Editing a minibinder against a DUF4280 domain-containing protein

Target, a DUF4280 domain-containing protein from Rhodobacterales: MSFLLHQGAQVMCSHAGQANPTTASLRVKLGGQPATTMAHTYMIAGCPFTTPEPAPKPCTIVQWTTPATRLRIEGQPALLSTSQGICNGPLGVQGTPQVVMQQTRVRGQ

Starting binder, 82 residues: RMELIYEMFNLAFEVNAIDDDEAMDISMDVLEGINDLEDNPSKKTVDTLLKVLKKLEKVKNKDAQKYAKKMIKLLEEFKASL

Backbone model:
Amino acid sequence: MSFLLHQGAQVMCSHAGQANPTTASLRVKLGGQPATTMAHTYMIAGCPFTTPEPAPKPCTIVQWTTPATRLRIEGQPALLSTSQGICNGPLGVQGTPQVVMQQTRVRGQ
Amino acid sequence: RMELIYEMFNLAFEVNAIDDDEAMDISMDVLEGINDLEDNPSKKTVDTLLKVLKKLEKVKNKDAQKYAKKMIKLLEEFKASL
């Protein structure tokens, strides 16, 4: 069962950095919160990943790979609680995004 | 014309959130119909979405019926703008 993501969803990288959308739908809301789609960039803040040397290499951005297959919002595939992706940083692919909390009323595919 | 599309989207999501399995299932067809209308605004896509909304209007749930009637009115306004 998949739920649509809105601006209030809690999304984290593999290192507990917080991924937040920098933009969201201006017109379409899910329970009063703007919906998010493939057009909306999720940036990661507070990723503590460090190499053993040490050298800080924090995740910085999410690249979603599996959005909704049946639903578009403003022409873009919606993002779902089950959507997969990668988290990029200075070393390239450094992890995956994890949807930890999302609204549980509006479903999609 | 895009304002009508977004208004119908928001109403269809209200239907999706109703605790009625039939209304929720039909709301997915409504959302796909709105996508099709957005991609190809035509008499055919209007008529297809209208049929889905008429099916929703027959669901035994007062909120679903109310939302269906609102979307039908918006769809008729959209059709007049073609």

The site is made of target loops, where the hydrophobic L4, V28, L30, L71, I73 and V106 lie among the arginines R27, R70, R72, R105 and R107. The binder meets it with helices 1 and 2. Every structure and binding outcome here is computed, not measured. Each design edits the baseline, the best binder so far, which at first is the starting sequence.

Problem: Binder F13, on helix 1, nestles against target L4, V28, L30, L71, I73 and V106. Should we worry that F13A might harm binding?

Solution: Yes, binding is predicted to worsen, and the binder cannot be placed reliably. Alanine probably leaves empty the hydrophobic space that the ring fills.

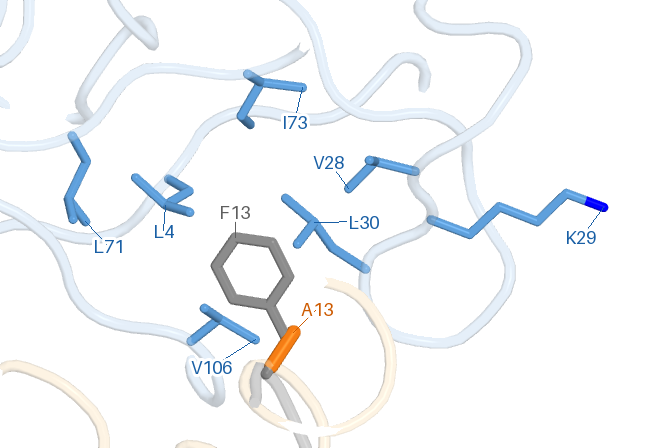
F13A, with the old side chain gray, the new one orange, and target residues including L4, V28 and I73 blue. The close-ups each come from a single predicted structure, whose polar contacts are dashed; only those that persist from model to model count as bonds in the text.

Problem: Binder N10, on helix 1, hydrogen bonds to the backbone of target R27 and K29. Would N10T be an upgrade?

Solution: No, it is a predicted downgrade, with an uncertain pose. Threonine is polar too, but probably too short to reproduce the bonds made by asparagine's amide.

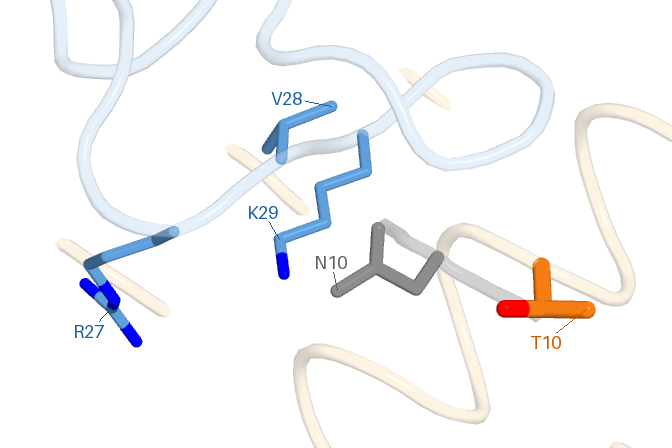
N10T beside target R27, V28 and K29.

Problem: Binder N35, on helix 2, rests against target R72, while N10 bonds to the target backbone. In what direction, if any, would N10M/N35V move binding?

Solution: Downward, in the prediction, and no dependable complex emerges. Neither new side chain can replace an amide's hydrogen bonding, but their separate costs are unknown.

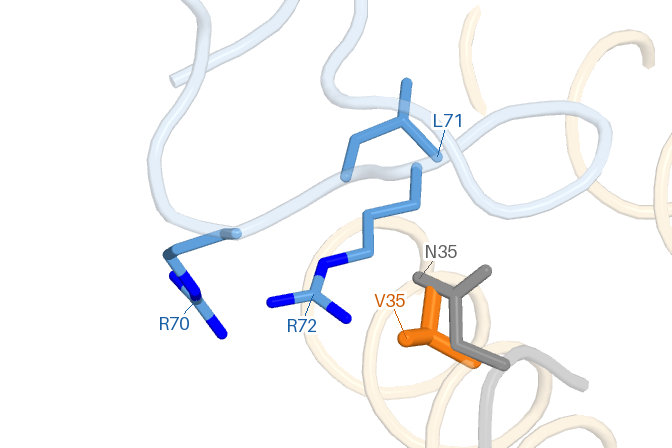
N35V beside target R70, L71 and R72.

Problem: Is complex formation favored or disfavored by F13E, which replaces the binder's ring in the target's hydrophobic cluster?

Solution: It is predicted to be disfavored, and the binder's placement is unclear. Burying a carboxylate among nonpolar side chains is likely costly, as is losing the ring.

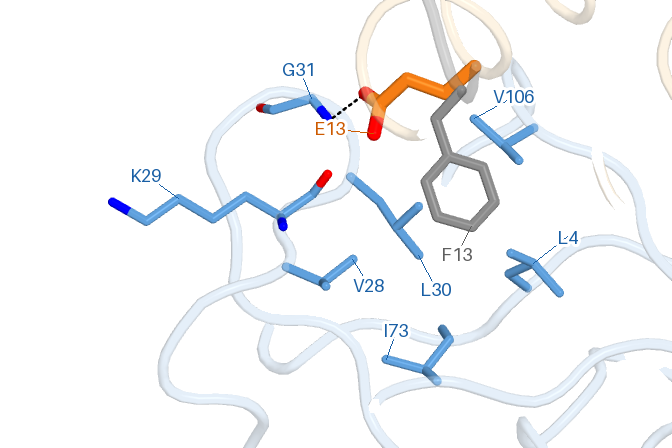
F13E among target residues including L4, V28, L30 and V106.

Problem: Binder F9, on helix 1, only grazes target V28, L71 and R72, next to the backbone-bonding N10. Does F9E/N10W hold the target any differently?

Solution: Yes, its modelled hold weakens, without a trustworthy pose. A charge near hydrophobic residues, the loss of the amide, or both could be responsible.

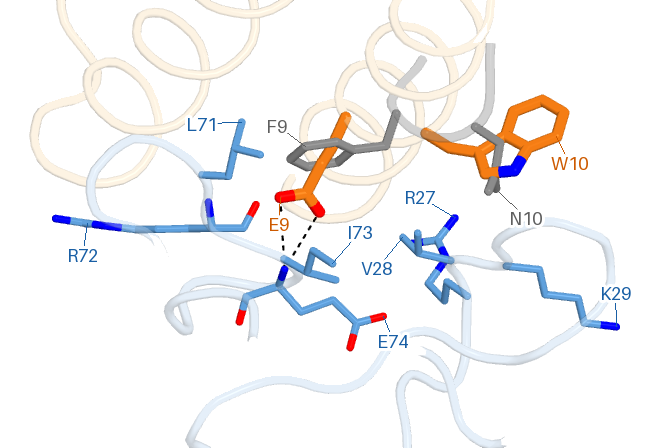
F9E/N10W near target residues including R27, V28, K29 and L71.

Problem: N35W changes the binder residue lying against target R72. Is there cause for concern?

Solution: Yes, binding is expected to worsen. The new contacts cannot be read reliably, but tryptophan may be too bulky for this spot.

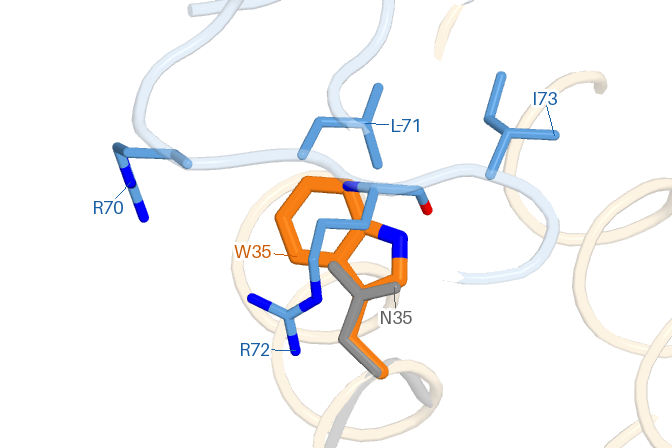
N35W, laid onto the baseline's pose, beside target R70, L71, R72 and I73.

Problem: Binder E3, on helix 1, forms a salt bridge with target R27, and F9 brushes target V28, L71 and R72. Would swapping in E3F/F9W improve binding?

Solution: No, it computes as a downgrade, with no clear docking arrangement. Phenylalanine cannot form the salt bridge and tryptophan may crowd the interface, though neither effect is isolated.

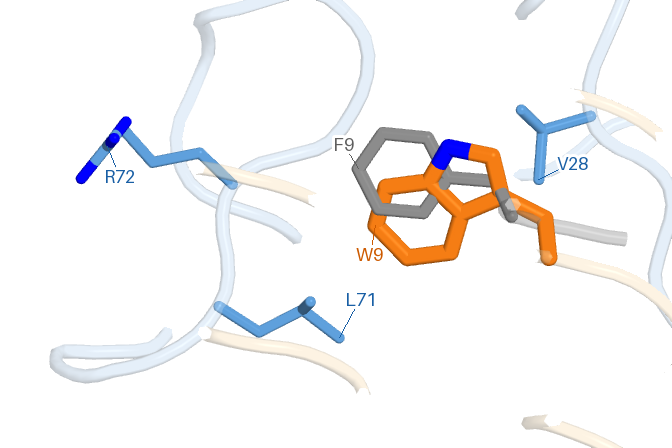
F9W beside target V28, L71 and R72.

Problem: Binder M24, on helix 2, lies against target R107. Which way, if any, would M24R move binding?

Solution: Predicted binding stays about level, so the edit is not kept. The new arginine still leans on target R107 despite their like charges. Its long side chain probably preserves enough packing to make the repulsion tolerable.

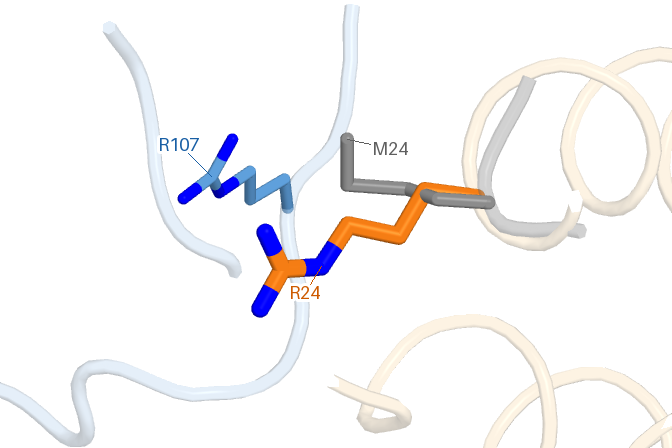
M24R beside target R107.

Problem: On helix 2, binder D29 forms a salt bridge with target R70, and binder L31 touches target L71. Does D29A/L31K favor or disfavor the complex?

Solution: Neither, by the prediction, and the baseline stands. A29 has no lasting target contact, while K31 keeps touching target L71 and hydrogen bonds to the backbone of target R107. Binder F9 also settles against target V28 and L71. These gains may offset the lost salt bridge.

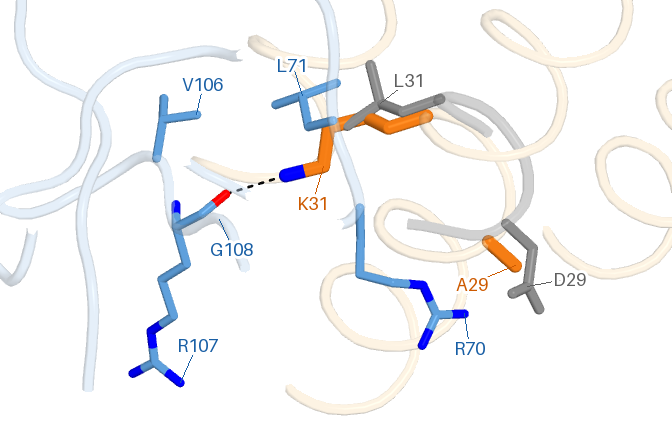
D29A/L31K near target residues including R70, L71 and R107.

Problem: Binder E32, on helix 2, pairs with target R70, and N10 bonds to the backbone of target R27 and K29. Does N10D/E32S change the binder's grip?

Solution: Yes, it is predicted to loosen, leaving the pose in doubt. Aspartate lacks asparagine's hydrogen bond donor and serine lacks glutamate's charge, so either edit could contribute.

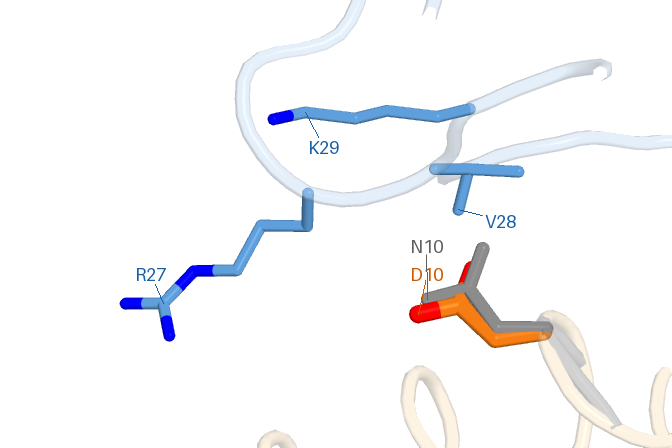
N10D, laid onto the baseline's pose, beside target R27, V28 and K29.

Problem: M24A shortens the binder side chain that meets target R107. Should that worry us?

Solution: Yes, predicted binding worsens, and no reliable placement is found. Since arginine is tolerated here and alanine is not, the position probably needs length for packing.

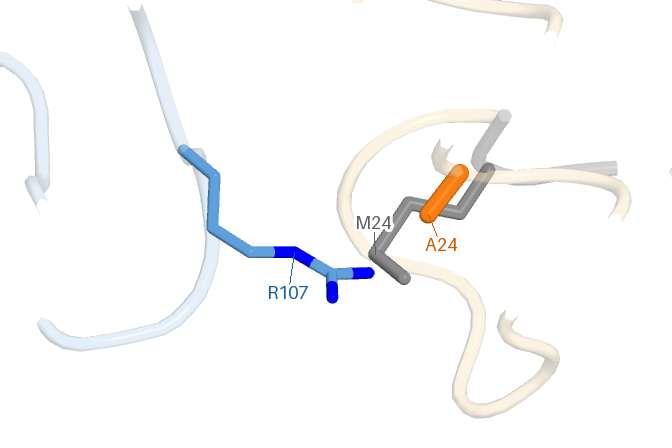
M24A beside target R107.

Problem: Suppose F13Y replaces the binder ring that contacts target L4, V28, L30, L71, I73 and V106. Would that be an upgrade?

Solution: Yes, a large predicted upgrade, and F13Y joins the baseline. Y13 keeps all those contacts except L71, while binder M28 gains packing against target L71 and Q109. Tyrosine retains the aromatic ring that alanine and glutamate lack, and its hydroxyl may shift how the binder sits. No hydrogen bond from that hydroxyl is evident, so the contacts only partly explain the gain.

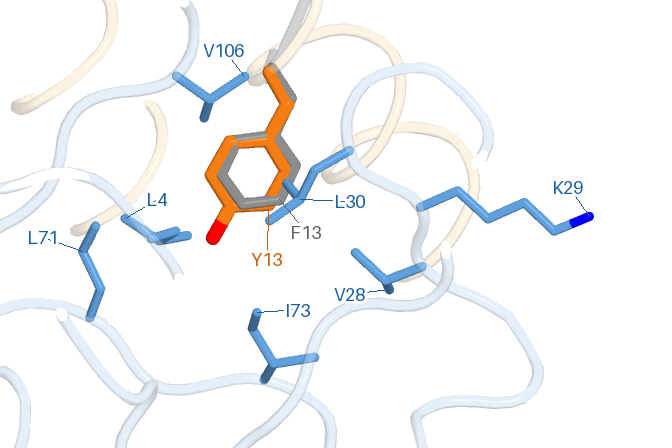
F13Y among target residues including L4, V28, L30, I73 and V106.

Problem: Binder V59 sits in a loop and makes no stable target contact. In what direction would V59T move binding?

Solution: In none; predicted binding stays about the same, and the baseline is unchanged. Threonine also stays clear of the target, and its similar size probably makes it easy to accommodate.

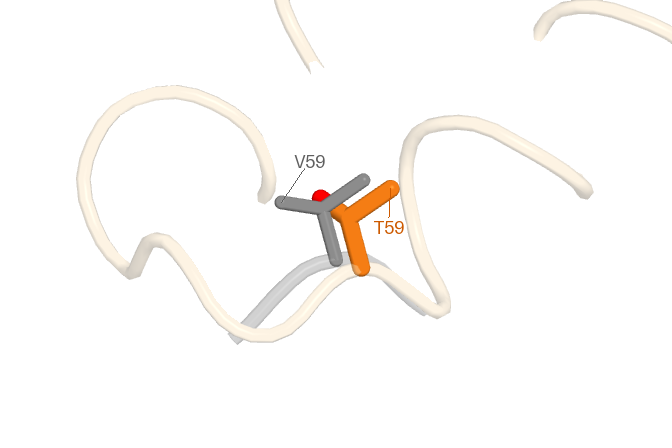
V59T, with no target residue close enough to draw.

Problem: Binder T48, on helix 3, and Y67, on helix 4, have no persistent contact with the target. Is complex formation favored or disfavored by T48K/Y67K?

Solution: It is strongly disfavored in the prediction. Neither lysine engages the target, yet binder N35 loses the hydrogen bond it makes in the baseline to the backbone of target R72. The binder's own helix packing may be disturbed, but direct contacts do not explain so large a drop.

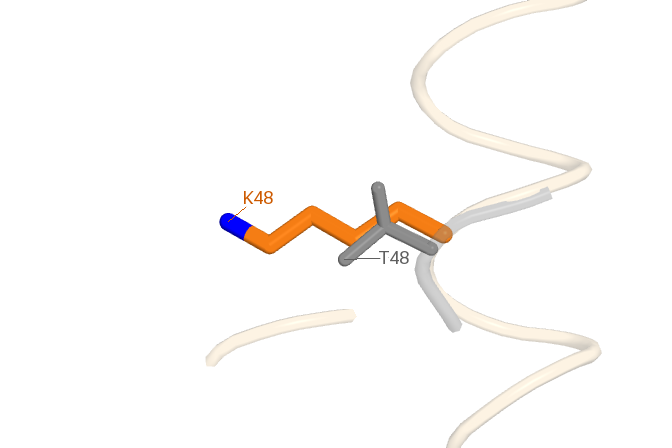
T48K, with no target residue close enough to draw.

Problem: Binder I18, in the loop after helix 1, also lacks a regular target partner. Does I18S hold on any differently?

Solution: Yes, its predicted hold is far weaker. S18 has no lasting contact either. Binder E3 loses its salt bridge to target R27, and binder N35 trades its backbone hydrogen bond from target R72 to R70. Isoleucine may help keep the two binding helices aligned.

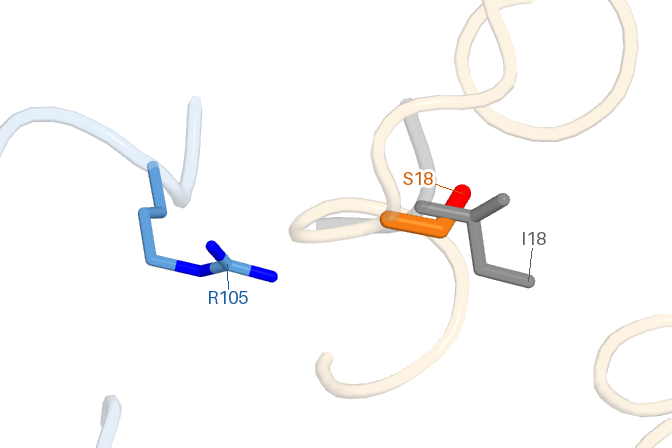
I18S near target R105.

Problem: Binder Y6, on helix 1, lies against target R27 and E74. Should we fear for binding with Y6D?

Solution: Yes, it is predicted to worsen. D6 touches target R27 and forms a salt bridge with it, but the E74 contact goes, along with binder E3's bridge to R27 and binder N35's bond to the target R72 backbone. The new charge pair seems merely to replace an old one, at the price of the ring's packing.

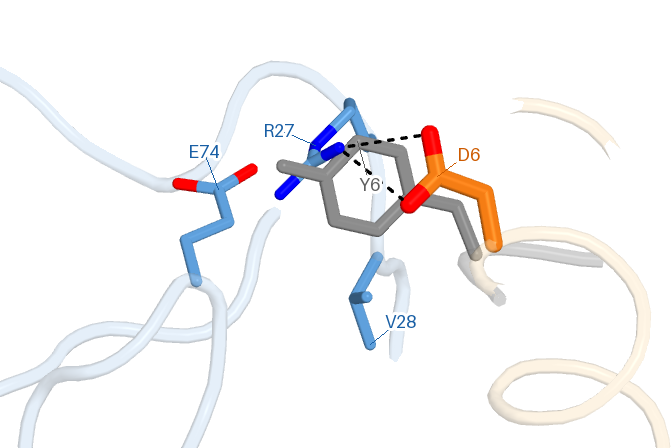
Y6D beside target R27, V28 and E74.

Problem: In the baseline, binder F9 only skims target V28 and R72, and loop residue V59 stays off the target. Would F9M/V59T be an upgrade?

Solution: Yes, a large one by the prediction, and both edits enter the baseline. M9 fits against target V28 and I73, T59 remains out of contact, and binder M28 gives up target Q109. Because V59T alone changes little, F9M probably supplies the gain. Flexible methionine may reach a surface that a rigid ring cannot.

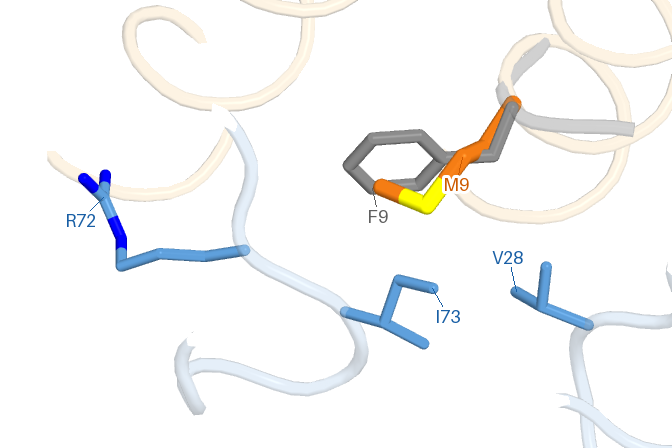
F9M beside target V28, R72 and I73.

Problem: Binder N16, on helix 1, touches target V106 and hydrogen bonds to the R107 backbone. Binder M28, on helix 2, contacts target M1, R70, L71 and G108. Which way would N16V/M28E move binding?

Solution: Sharply downward, as modelled. V16 touches target V106 and R107 without the hydrogen bond, and E28 hardly reaches target R70 and R107. Binder M9 also loses target I73, and binder A17 loses its backbone hydrogen bond to target R105. Both the missing amide and the missing methionine packing may matter.

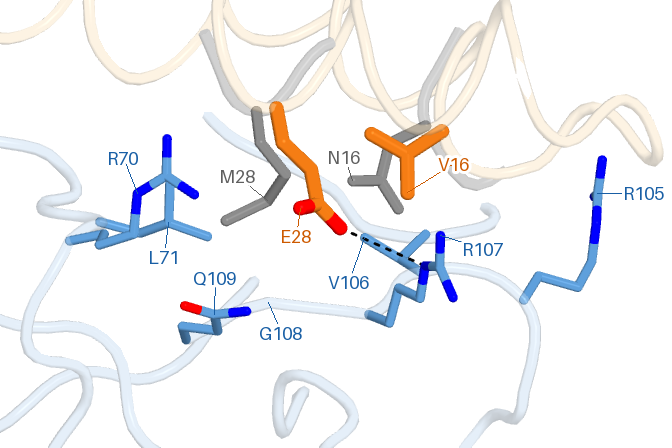
N16V/M28E near target residues including R70, L71, V106 and R107.

Problem: On helix 2, binder D21 lightly brushes target R107, and binder D39 forms a salt bridge with target R72. Does D21W/D39W favor or disfavor the complex?

Solution: It is predicted to disfavor it greatly. Neither tryptophan finds a stable target contact. Removing two negative charges near an arginine-rich surface is a plausible cause, though the edits cannot be judged separately.

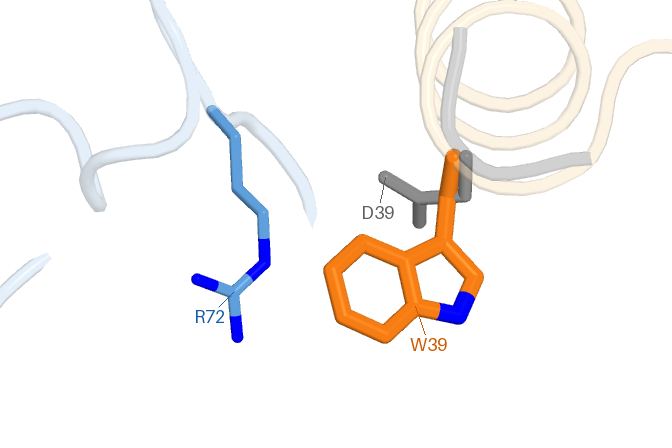
D39W near target R72.

The best design overall is F9M/F13Y/V59T, which has a confidently modelled interface and is predicted to bind far better than the start.

Final binder: RMELIYEMMNLAYEVNAIDDDEAMDISMDVLEGINDLEDNPSKKTVDTLLKVLKKLEKTKNKDAQKYAKKMIKLLEEFKASL

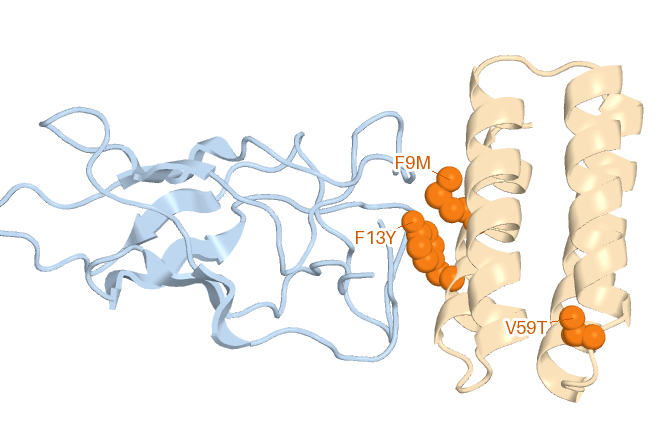
The whole final complex, with the target pale blue, the binder pale orange and the side chains of F9M/F13Y/V59T as orange spheres.

Against this target, the predictions favor an aromatic ring at binder position 13, with tyrosine the best tried, filling the cluster of target L4, V28, L30, I73 and V106. They favor a flexible methionine at 9, the ring of Y6 and a long side chain at 24, while binder M28 and L31 cover target L71. Around this packing, binder N10, N16 and N35 offer amides to the target's loop backbones, and binder D29, E32 and D39 pair with target R70 and R72. Support for several of these comes only from paired edits, and D29 appears dispensable alongside L31K.

The predictions argue against a small or acidic residue at 13, replacing N10, truncating position 24, tryptophan at 35, and trading Y6 for aspartate. They also call for care outside the contact surface, where I18S and T48K/Y67K greatly weaken modelled binding.